A cysteine lies in the middle of this site on a YolD-like family protein, on a helix that mixes nonpolar side chains with acidic ones.

The target's sequence: MASKILDPLVTKFILPEHAEMLRQYHEDKKLIEKPIIEEDELAEFCYRISDSRQYDYALTISWWKETKEGRGVIESAWGWVEKFDSTFKQIKLKNDEDFWWIPVENVVKVDK

The starting design, a 66-residue minibinder: SEDEDIAEAVALFLLKKSPDANVIIRRVKDDDGNEIPLAVIEGGDEESFQLSYKFYKEFKERRKQQ

In silico complex, binder last:
Amino acid sequence: MASKILDPLVTKFILPEHAEMLRQYHEDKKLIEKPIIEEDELAEFCYRISDSRQYDYALTISWWKETKEGRGVIESAWGWVEKFDSTFKQIKLKNDEDFWWIPVENVVKVDK
Amino acid sequence: SEDEDIAEAVALFLLKKSPDANVIIRRVKDDDGNEIPLAVIEGGDEESFQLSYKFYKEFKERRKQQ
């Protein structure tokens, strides 16, 4: 009596826990600390944001987002700066598809 | 207005440098005697006021060159 063994357990030797740990290891290596922005560069970013609101043009804003105790990733988005909320210390960037609330302290680059 | 946009730029600058600070608008006189809106740190000292005014002048100068 011969039986074919197409055993799903053989394909499960790739442990989900192991794959997840390896993925997390690689993602953790990409994390950076909050970038330090020089004063002249900061002034340029702040001027550009304000100028873009007055003259109604879009920007690409990059910001640091903390994901793990003092480390994080750089996110970027393109859009119009719709609001500056001085109470919550955030700017709102918006385009036709999405919007972002960006903490002012975390802005690291502004490109026209 | 131009003055209000410059005040916004100064406010953004102050918030980036001092994230825990509260920023308010004061009406002050510039070097020519004109009243302007100046973003300052609430409860700040004379040094912080002079920093705000310095950047107001720098941003205004940039606007002239556009």
């Amino acid at each position: 009596m011969a039986s074919k063994i197409l055993d799903p357990l053989v394909t499960k030797f790739i442990l989900p826990e192991h794959a997840e740990m390896l993925r997390q290891y690689h993602e953790d290596k990409k994390l950076i600390e909050k970038p330090i922005i020089e004063e002249d560069e900061l002034a340029e970013f702040c001027y550009r944001i304000s100028d873009s609101r007055q003259y109604d043009y879009a920007l690409t804003i990059s910001w640091w987002k903390e994901t793990k105790e003092g480390r994080g990733v750089i996110e970027s988005a393109w859009g119009w700066v719709e609001k500056f909320d001085s109470t919550f210390k955030q700017i709102k960037l918006k385009n036709d598809e999405d919007f972002w609330w960006i903490p002012v302290e975390n802005v690291v680059k502004v490109d026209k | 207005s131009e003055d209000e946009d410059i005040a916004e730029a100064v406010a953004l600058f102050l918030l980036k440098k001092s994230p825990d600070a509260n920023v308010i608008i004061r009406r002050v006189k510039d070097d020519d005697g004109n009243e302007i809106p100046l973003a300052v740190i609430e409860g700040g000292d004379e040094e912080s006021f002079q920093l705000s005014y310095k950047f107001y002048k720098e941003f205004k100068e940039r606007r002239k060159q556009q």

That cysteine is C46, and the binder's first helix rests L12 and F13 against it. The loop that follows reaches target K89, while the binder's second helix runs past target E39, A43 and Y47. All structures here are computer models, and the effects on binding are predicted from them, not measured. Each variant makes one replacement in the best design so far, which to begin with is the starting design.

## E8T

What happens when threonine replaces E8 in the binder's first helix? The model rates the variant less likely to bind. Glutamate forms a salt bridge with target R53 and lies against F84. The short, neutral threonine loses R53 and only grazes F84, which probably explains the drop.

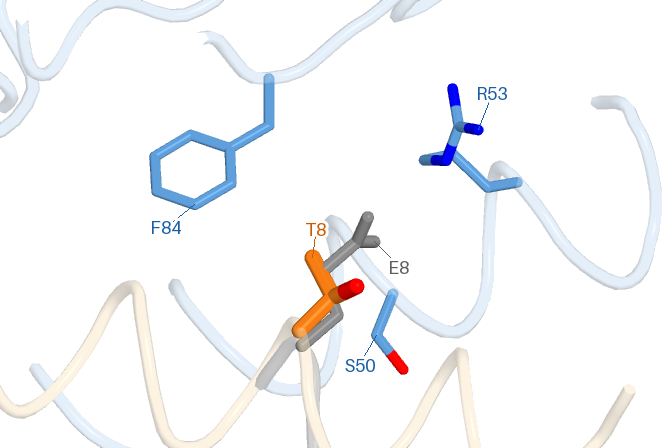
E8T, with the old side chain in gray, the new one in orange, and target S50, R53 and F84 in blue. Only one of the repeated predictions is pictured each time, with dashes for its possible hydrogen bonds; some don't hold up in repeat predictions, and the text doesn't count them.

## F59K

Can lysine stand in for F59 in the binder's second helix? By the model, this variant is far less likely to bind. Phenylalanine covers target A43 and Y47, a surface that plausibly suits a ring better than a charge. With lysine, the binder cannot be placed reliably, so its new contacts are unknown.

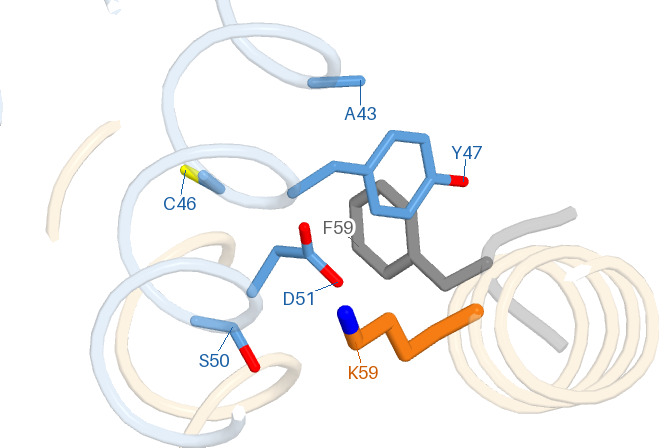
F59K beside target A43, C46 and Y47.

## D20E

Does a longer acid at binder loop position 20 matter? The modelled chance of binding stays about the same. Aspartate and glutamate both just brush target K89, so the added reach makes no new contact. D20 stays.

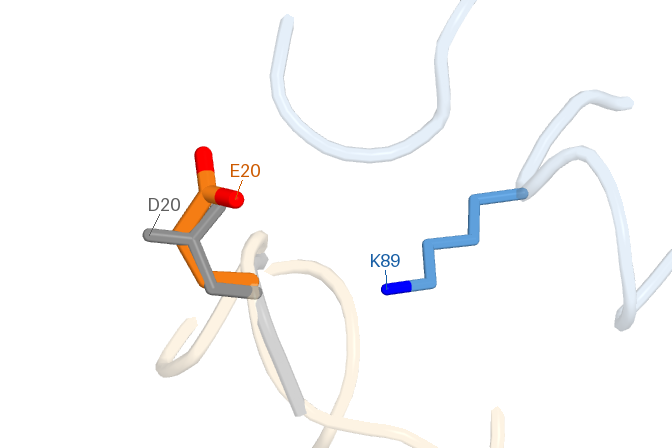
D20E with target K89.

## E8W

How does tryptophan fare at binder position 8? It leaves the design far less likely to bind, the model predicts. The ring touches target R53 and F84, as glutamate does, and reaches K83, but it cannot form the salt bridge. Binder K17, K54 and R63 lose their salt bridges as well. The extra surface apparently fails to repay the lost charge pairing.

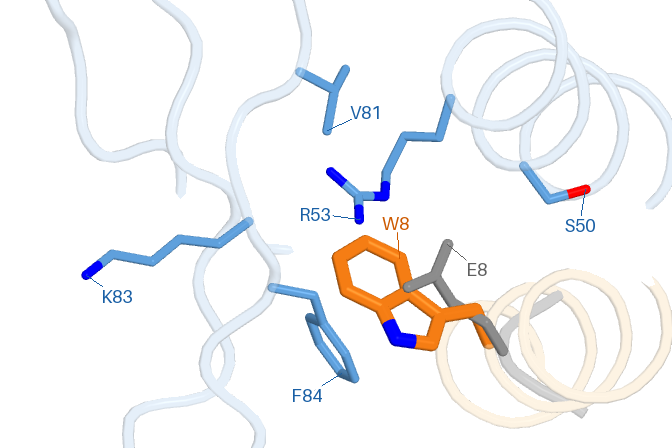
E8W among target R53, K83 and F84.

## P19K

What if the binder's loop proline becomes lysine? Predicted binding becomes far less likely. Either residue makes a backbone hydrogen bond to target K89 and leans on E105, so the local contacts do not explain the result. Elsewhere, binder K54 loses its salt bridge to target E39. Proline restricts its backbone and may help hold the loop in shape.

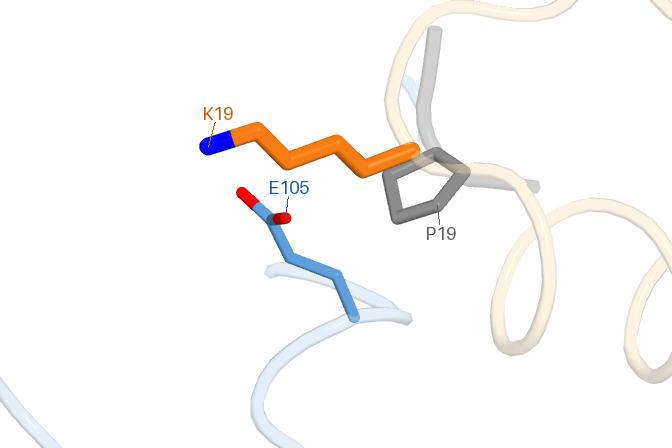
P19K next to target E105.

## E8K

What does reversing the charge at binder position 8 do? The lysine variant is far less likely to bind, according to the model. No dependable structure of the complex emerges, but a positive side chain where glutamate pairs with target R53 could turn attraction into repulsion.

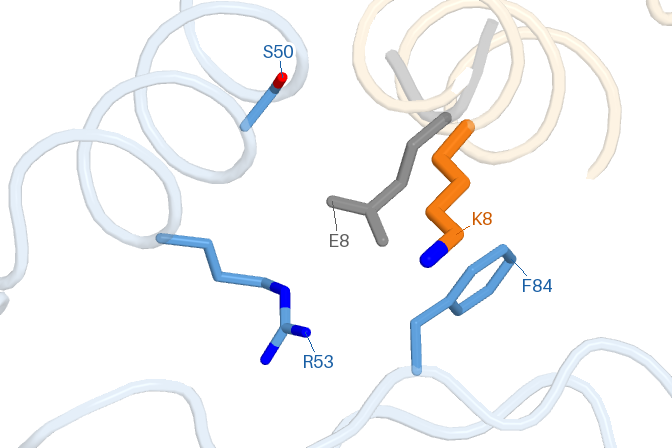
E8K near target S50, R53 and F84.

## F13N

Could asparagine take the place of the binder's F13? The model finds binding far less likely. Phenylalanine nestles among target E39, L42, A43 and C46, while the variant has no trustworthy bound arrangement. A small polar amide is presumably a poor cover for this mostly nonpolar patch.

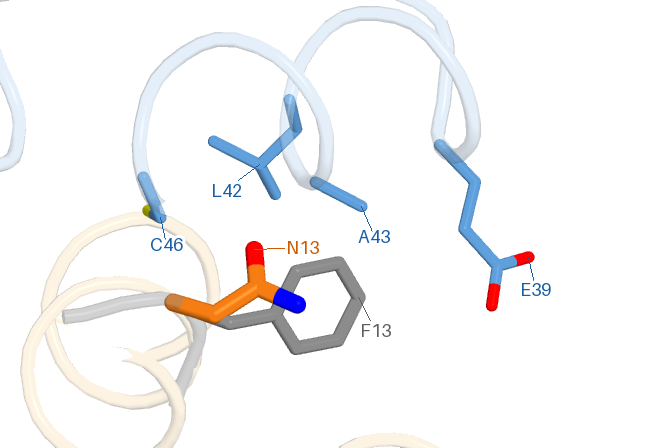
F13N with target E39, L42, A43 and C46.

## F13Y

And tyrosine at binder position 13? This variant is less likely to bind in the model. The ring keeps phenylalanine's neighbors and adds a hydrogen bond to target E39, while binder K17 slips off target L42. Drawing a hydroxyl out of water into this snug spot may cost more than the new bond returns.

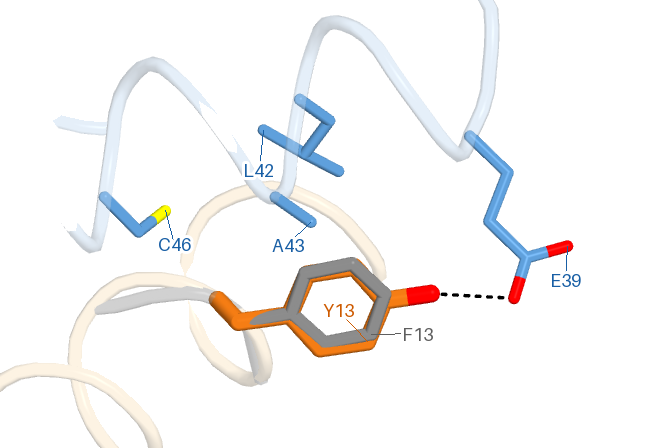
F13Y against target E39, L42, A43 and C46.

## E8N

Can a neutral amide do the job of binder E8? Asparagine lowers the predicted likelihood of binding. Like threonine, it gives up target R53 and hardly reaches F84, and the salt bridges of binder K17 and R63 also disappear. Every replacement tried here removes the negative charge, which suggests that pairing with R53 is what counts.

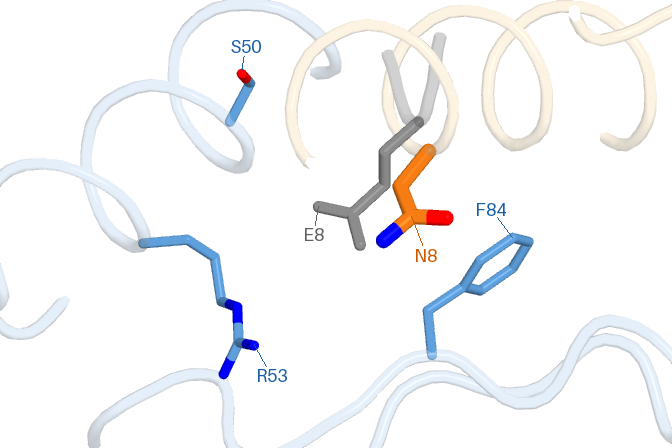
E8N beside target S50, R53 and F84.

## R63L

What comes of leucine in place of R63, near the binder's end? The design is computed to be far less likely to bind. Arginine hydrogen-bonds to target Y47 and Q54 and forms a salt bridge with D51, whereas leucine merely rests against Y47 and D51. This polar edge seems to prefer a polar partner, though binder D5, K54 and F55 lose contacts too.

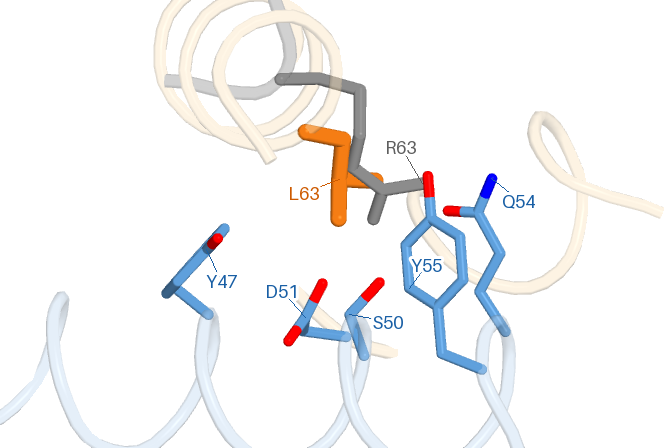
R63L with target Y47, D51 and Q54.

## K16D

How does aspartate compare with the binder's K16? It makes binding less likely, by the model. Lysine sits near a like charge, target K34, but lies along L42, V104 and E105 and hydrogen-bonds to the backbone of E105 and V107. Aspartate retains only the contacts with L42 and E105. It removes the repulsion, yet is probably too short and polar to fill the space.

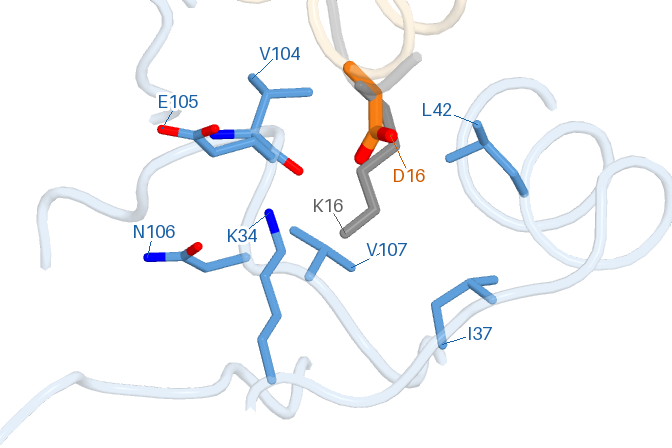
K16D amid target K34, L42, V104, E105 and V107.

## A9L

What if the binder's small A9 grows into leucine? The model judges the result far less likely to bind. Alanine scarcely meets target C46, Y47 and S50, and leucine presses on them all. Meanwhile, binder D5 loses its hold on target S50 and Q54, and binder E8 no longer lies against target R53. The added bulk may wedge this end of the helix away.

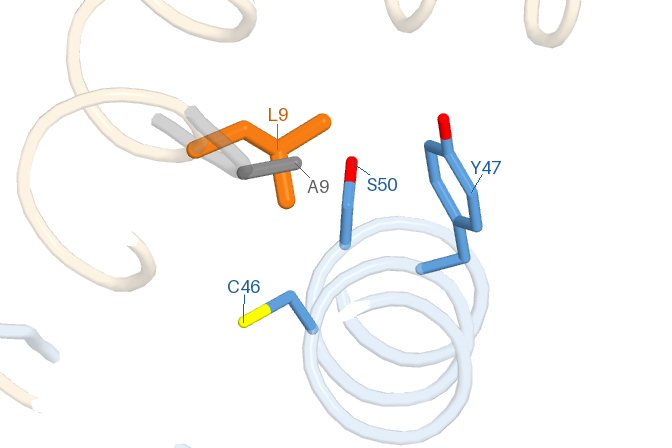
A9L facing target C46, Y47 and S50.

## L15K

Does lysine suit binder position 15? The variant is predicted to be less likely to bind. Leucine sits against target F84 and K89, while lysine shifts to F88, K89 and V104. Binder A11 and I25 also pick up target F88, but binder P19 and A21 lose their backbone hydrogen bonds to target K89. A positive charge beside that lysine may unsettle the loop's attachment.

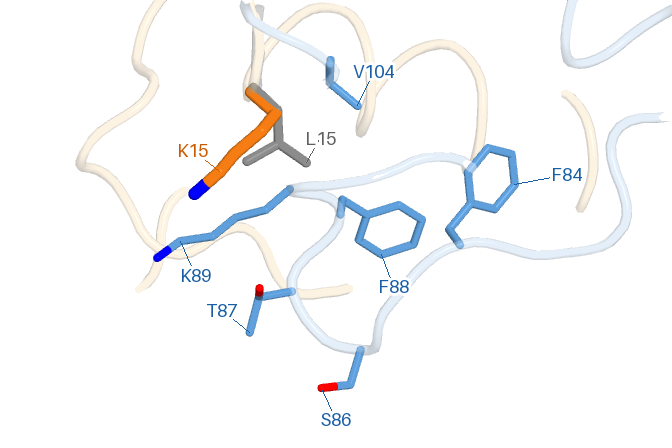
L15K among target F84, F88, K89 and V104.

## R62N

How does the design respond when binder R62 becomes asparagine? Its modelled chance of binding falls sharply. Both side chains touch target Y47, but only arginine has the length and charge for a salt bridge with E44. That loss is the likely cause, perhaps compounded by binder K54 and Q66 losing their bonds to target E39 and D51, respectively.

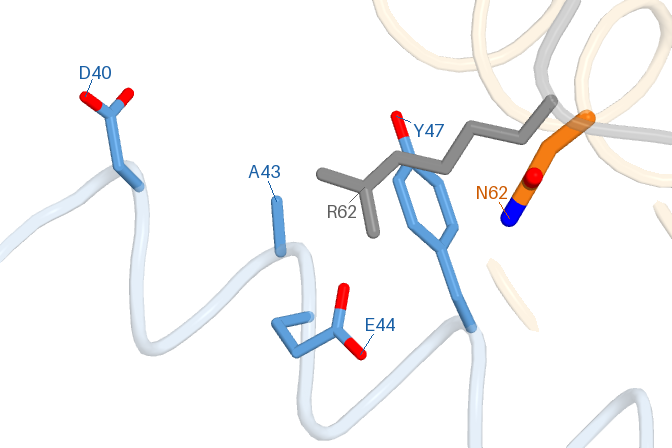
R62N near target E44 and Y47.

## F55Y

What does adding a hydroxyl to the binder's F55 do? The tyrosine variant is more likely to bind, by the model, and becomes the best design so far. The ring stays on target E39 and A43 and gains a hydrogen bond to E39. Tyrosine at binder position 13 bonds to the same glutamate, but here no other contact is lost, suggesting that this position accommodates a hydroxyl more easily.

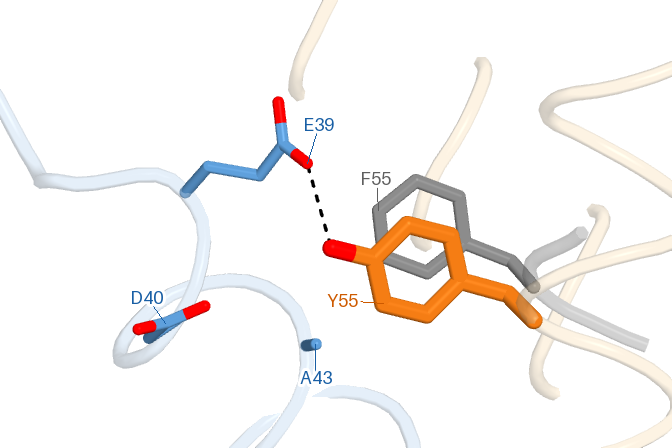
F55Y with target E39, D40 and A43.

## A39P

With F55Y in place, what about proline for A39 in the binder's second strand? Binding becomes more likely in the model, and A39P is carried forward with F55Y. Neither alanine nor proline keeps any regular contact with the target, so the interface offers no explanation. An effect on the binder's own fold is possible.

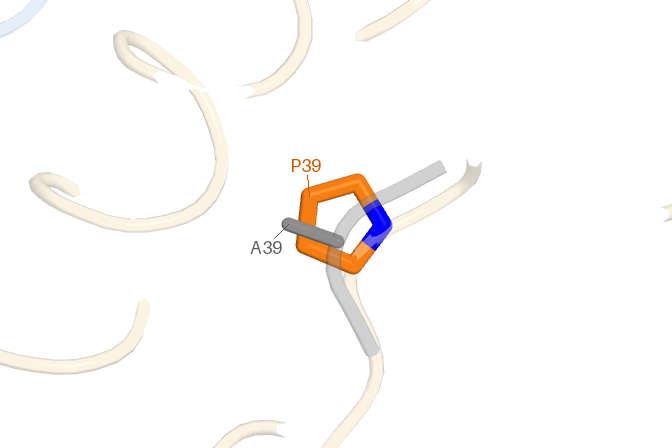
A39P, with no target residue near enough to be drawn.

## P19K with F55Y + A39P

How does lysine at binder position 19 behave in this new background? The model makes it less likely to bind than the best design so far. Lysine still touches target E105 and now forms a salt bridge with it, but the backbone hydrogen bond to K89 is gone. Proline wins in both backgrounds despite differing contacts, which again points to loop shape.

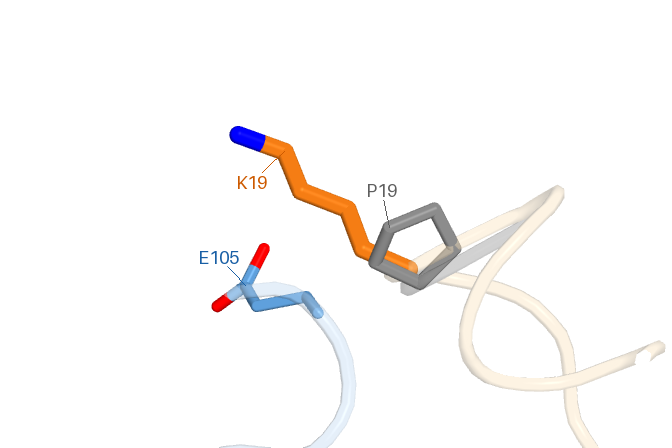
P19K alongside target E105.

## K16M

What happens when methionine replaces the binder's K16? This variant is far more likely to bind, by the model, and the replacement is kept. Methionine gives up lysine's hydrogen bonds to the target backbone, keeps target L42 and V104, and settles against F45, C46 and V107. The like-charge encounter with target K34 vanishes. Some polar contacts elsewhere go too, including the salt bridge from binder R63 to target D51. Since aspartate also removes the positive charge and fares worse, filling this nonpolar pocket is probably the main benefit.

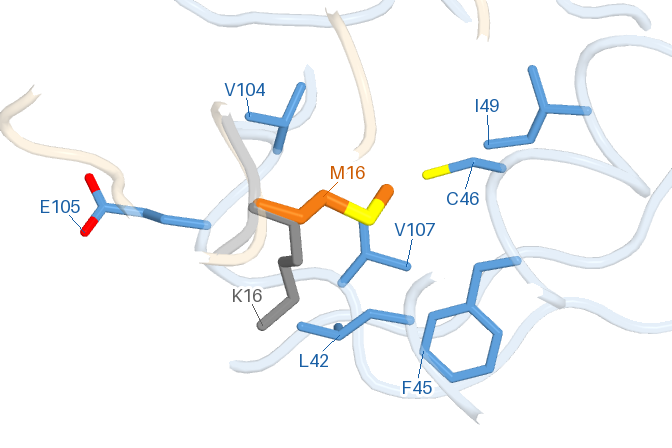
K16M among target L42, F45, C46, V104 and V107.

## What this target wants

The best design overall carries K16M + A39P + F55Y, and the model rates it far more likely to bind than the starting design.

Its sequence: SEDEDIAEAVALFLLMKSPDANVIIRRVKDDDGNEIPLPVIEGGDEESFQLSYKYYKEFKERRKQQ

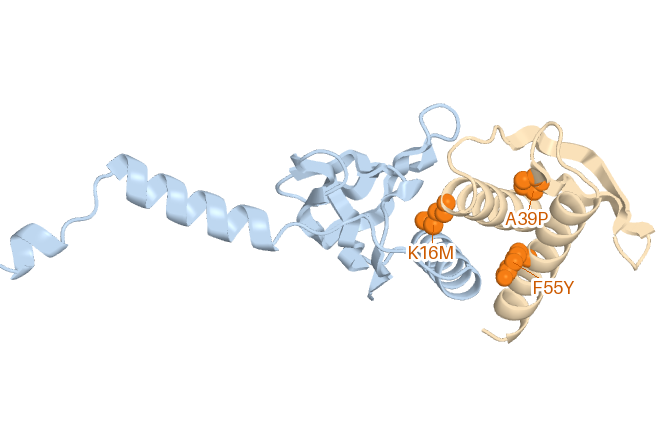
The whole final complex, with the target in pale blue, the binder in pale orange and the side chains of K16M + A39P + F55Y as orange spheres.

The predictions favor a nonpolar center. Binder L12, F13 and M16 gather around target C46, with methionine reaching toward F45 and V107. Binder L15 covers target F84, and binder F59 covers target A43 and Y47. Nearby, binder position 9 does better with alanine than with bulky leucine.

Around that center, they favor matched polar partners: an acid at binder position 8 for target R53, arginine at 62 for target E44, and tyrosine at 55 for target E39, which also pairs with binder K17 and K54. Arginine is preferred over leucine at binder position 63, where it ends up hydrogen-bonded to target Q54. Prolines at binder positions 19 and 39 are favored too, possibly for the shape they give the chain.

The modelled results argue against charged or polar side chains in the nonpolar center, against crowding binder position 9, and against giving up the salt bridges at binder positions 8 and 62. A new hydrogen bond or a larger contact is best judged alongside whatever it displaces.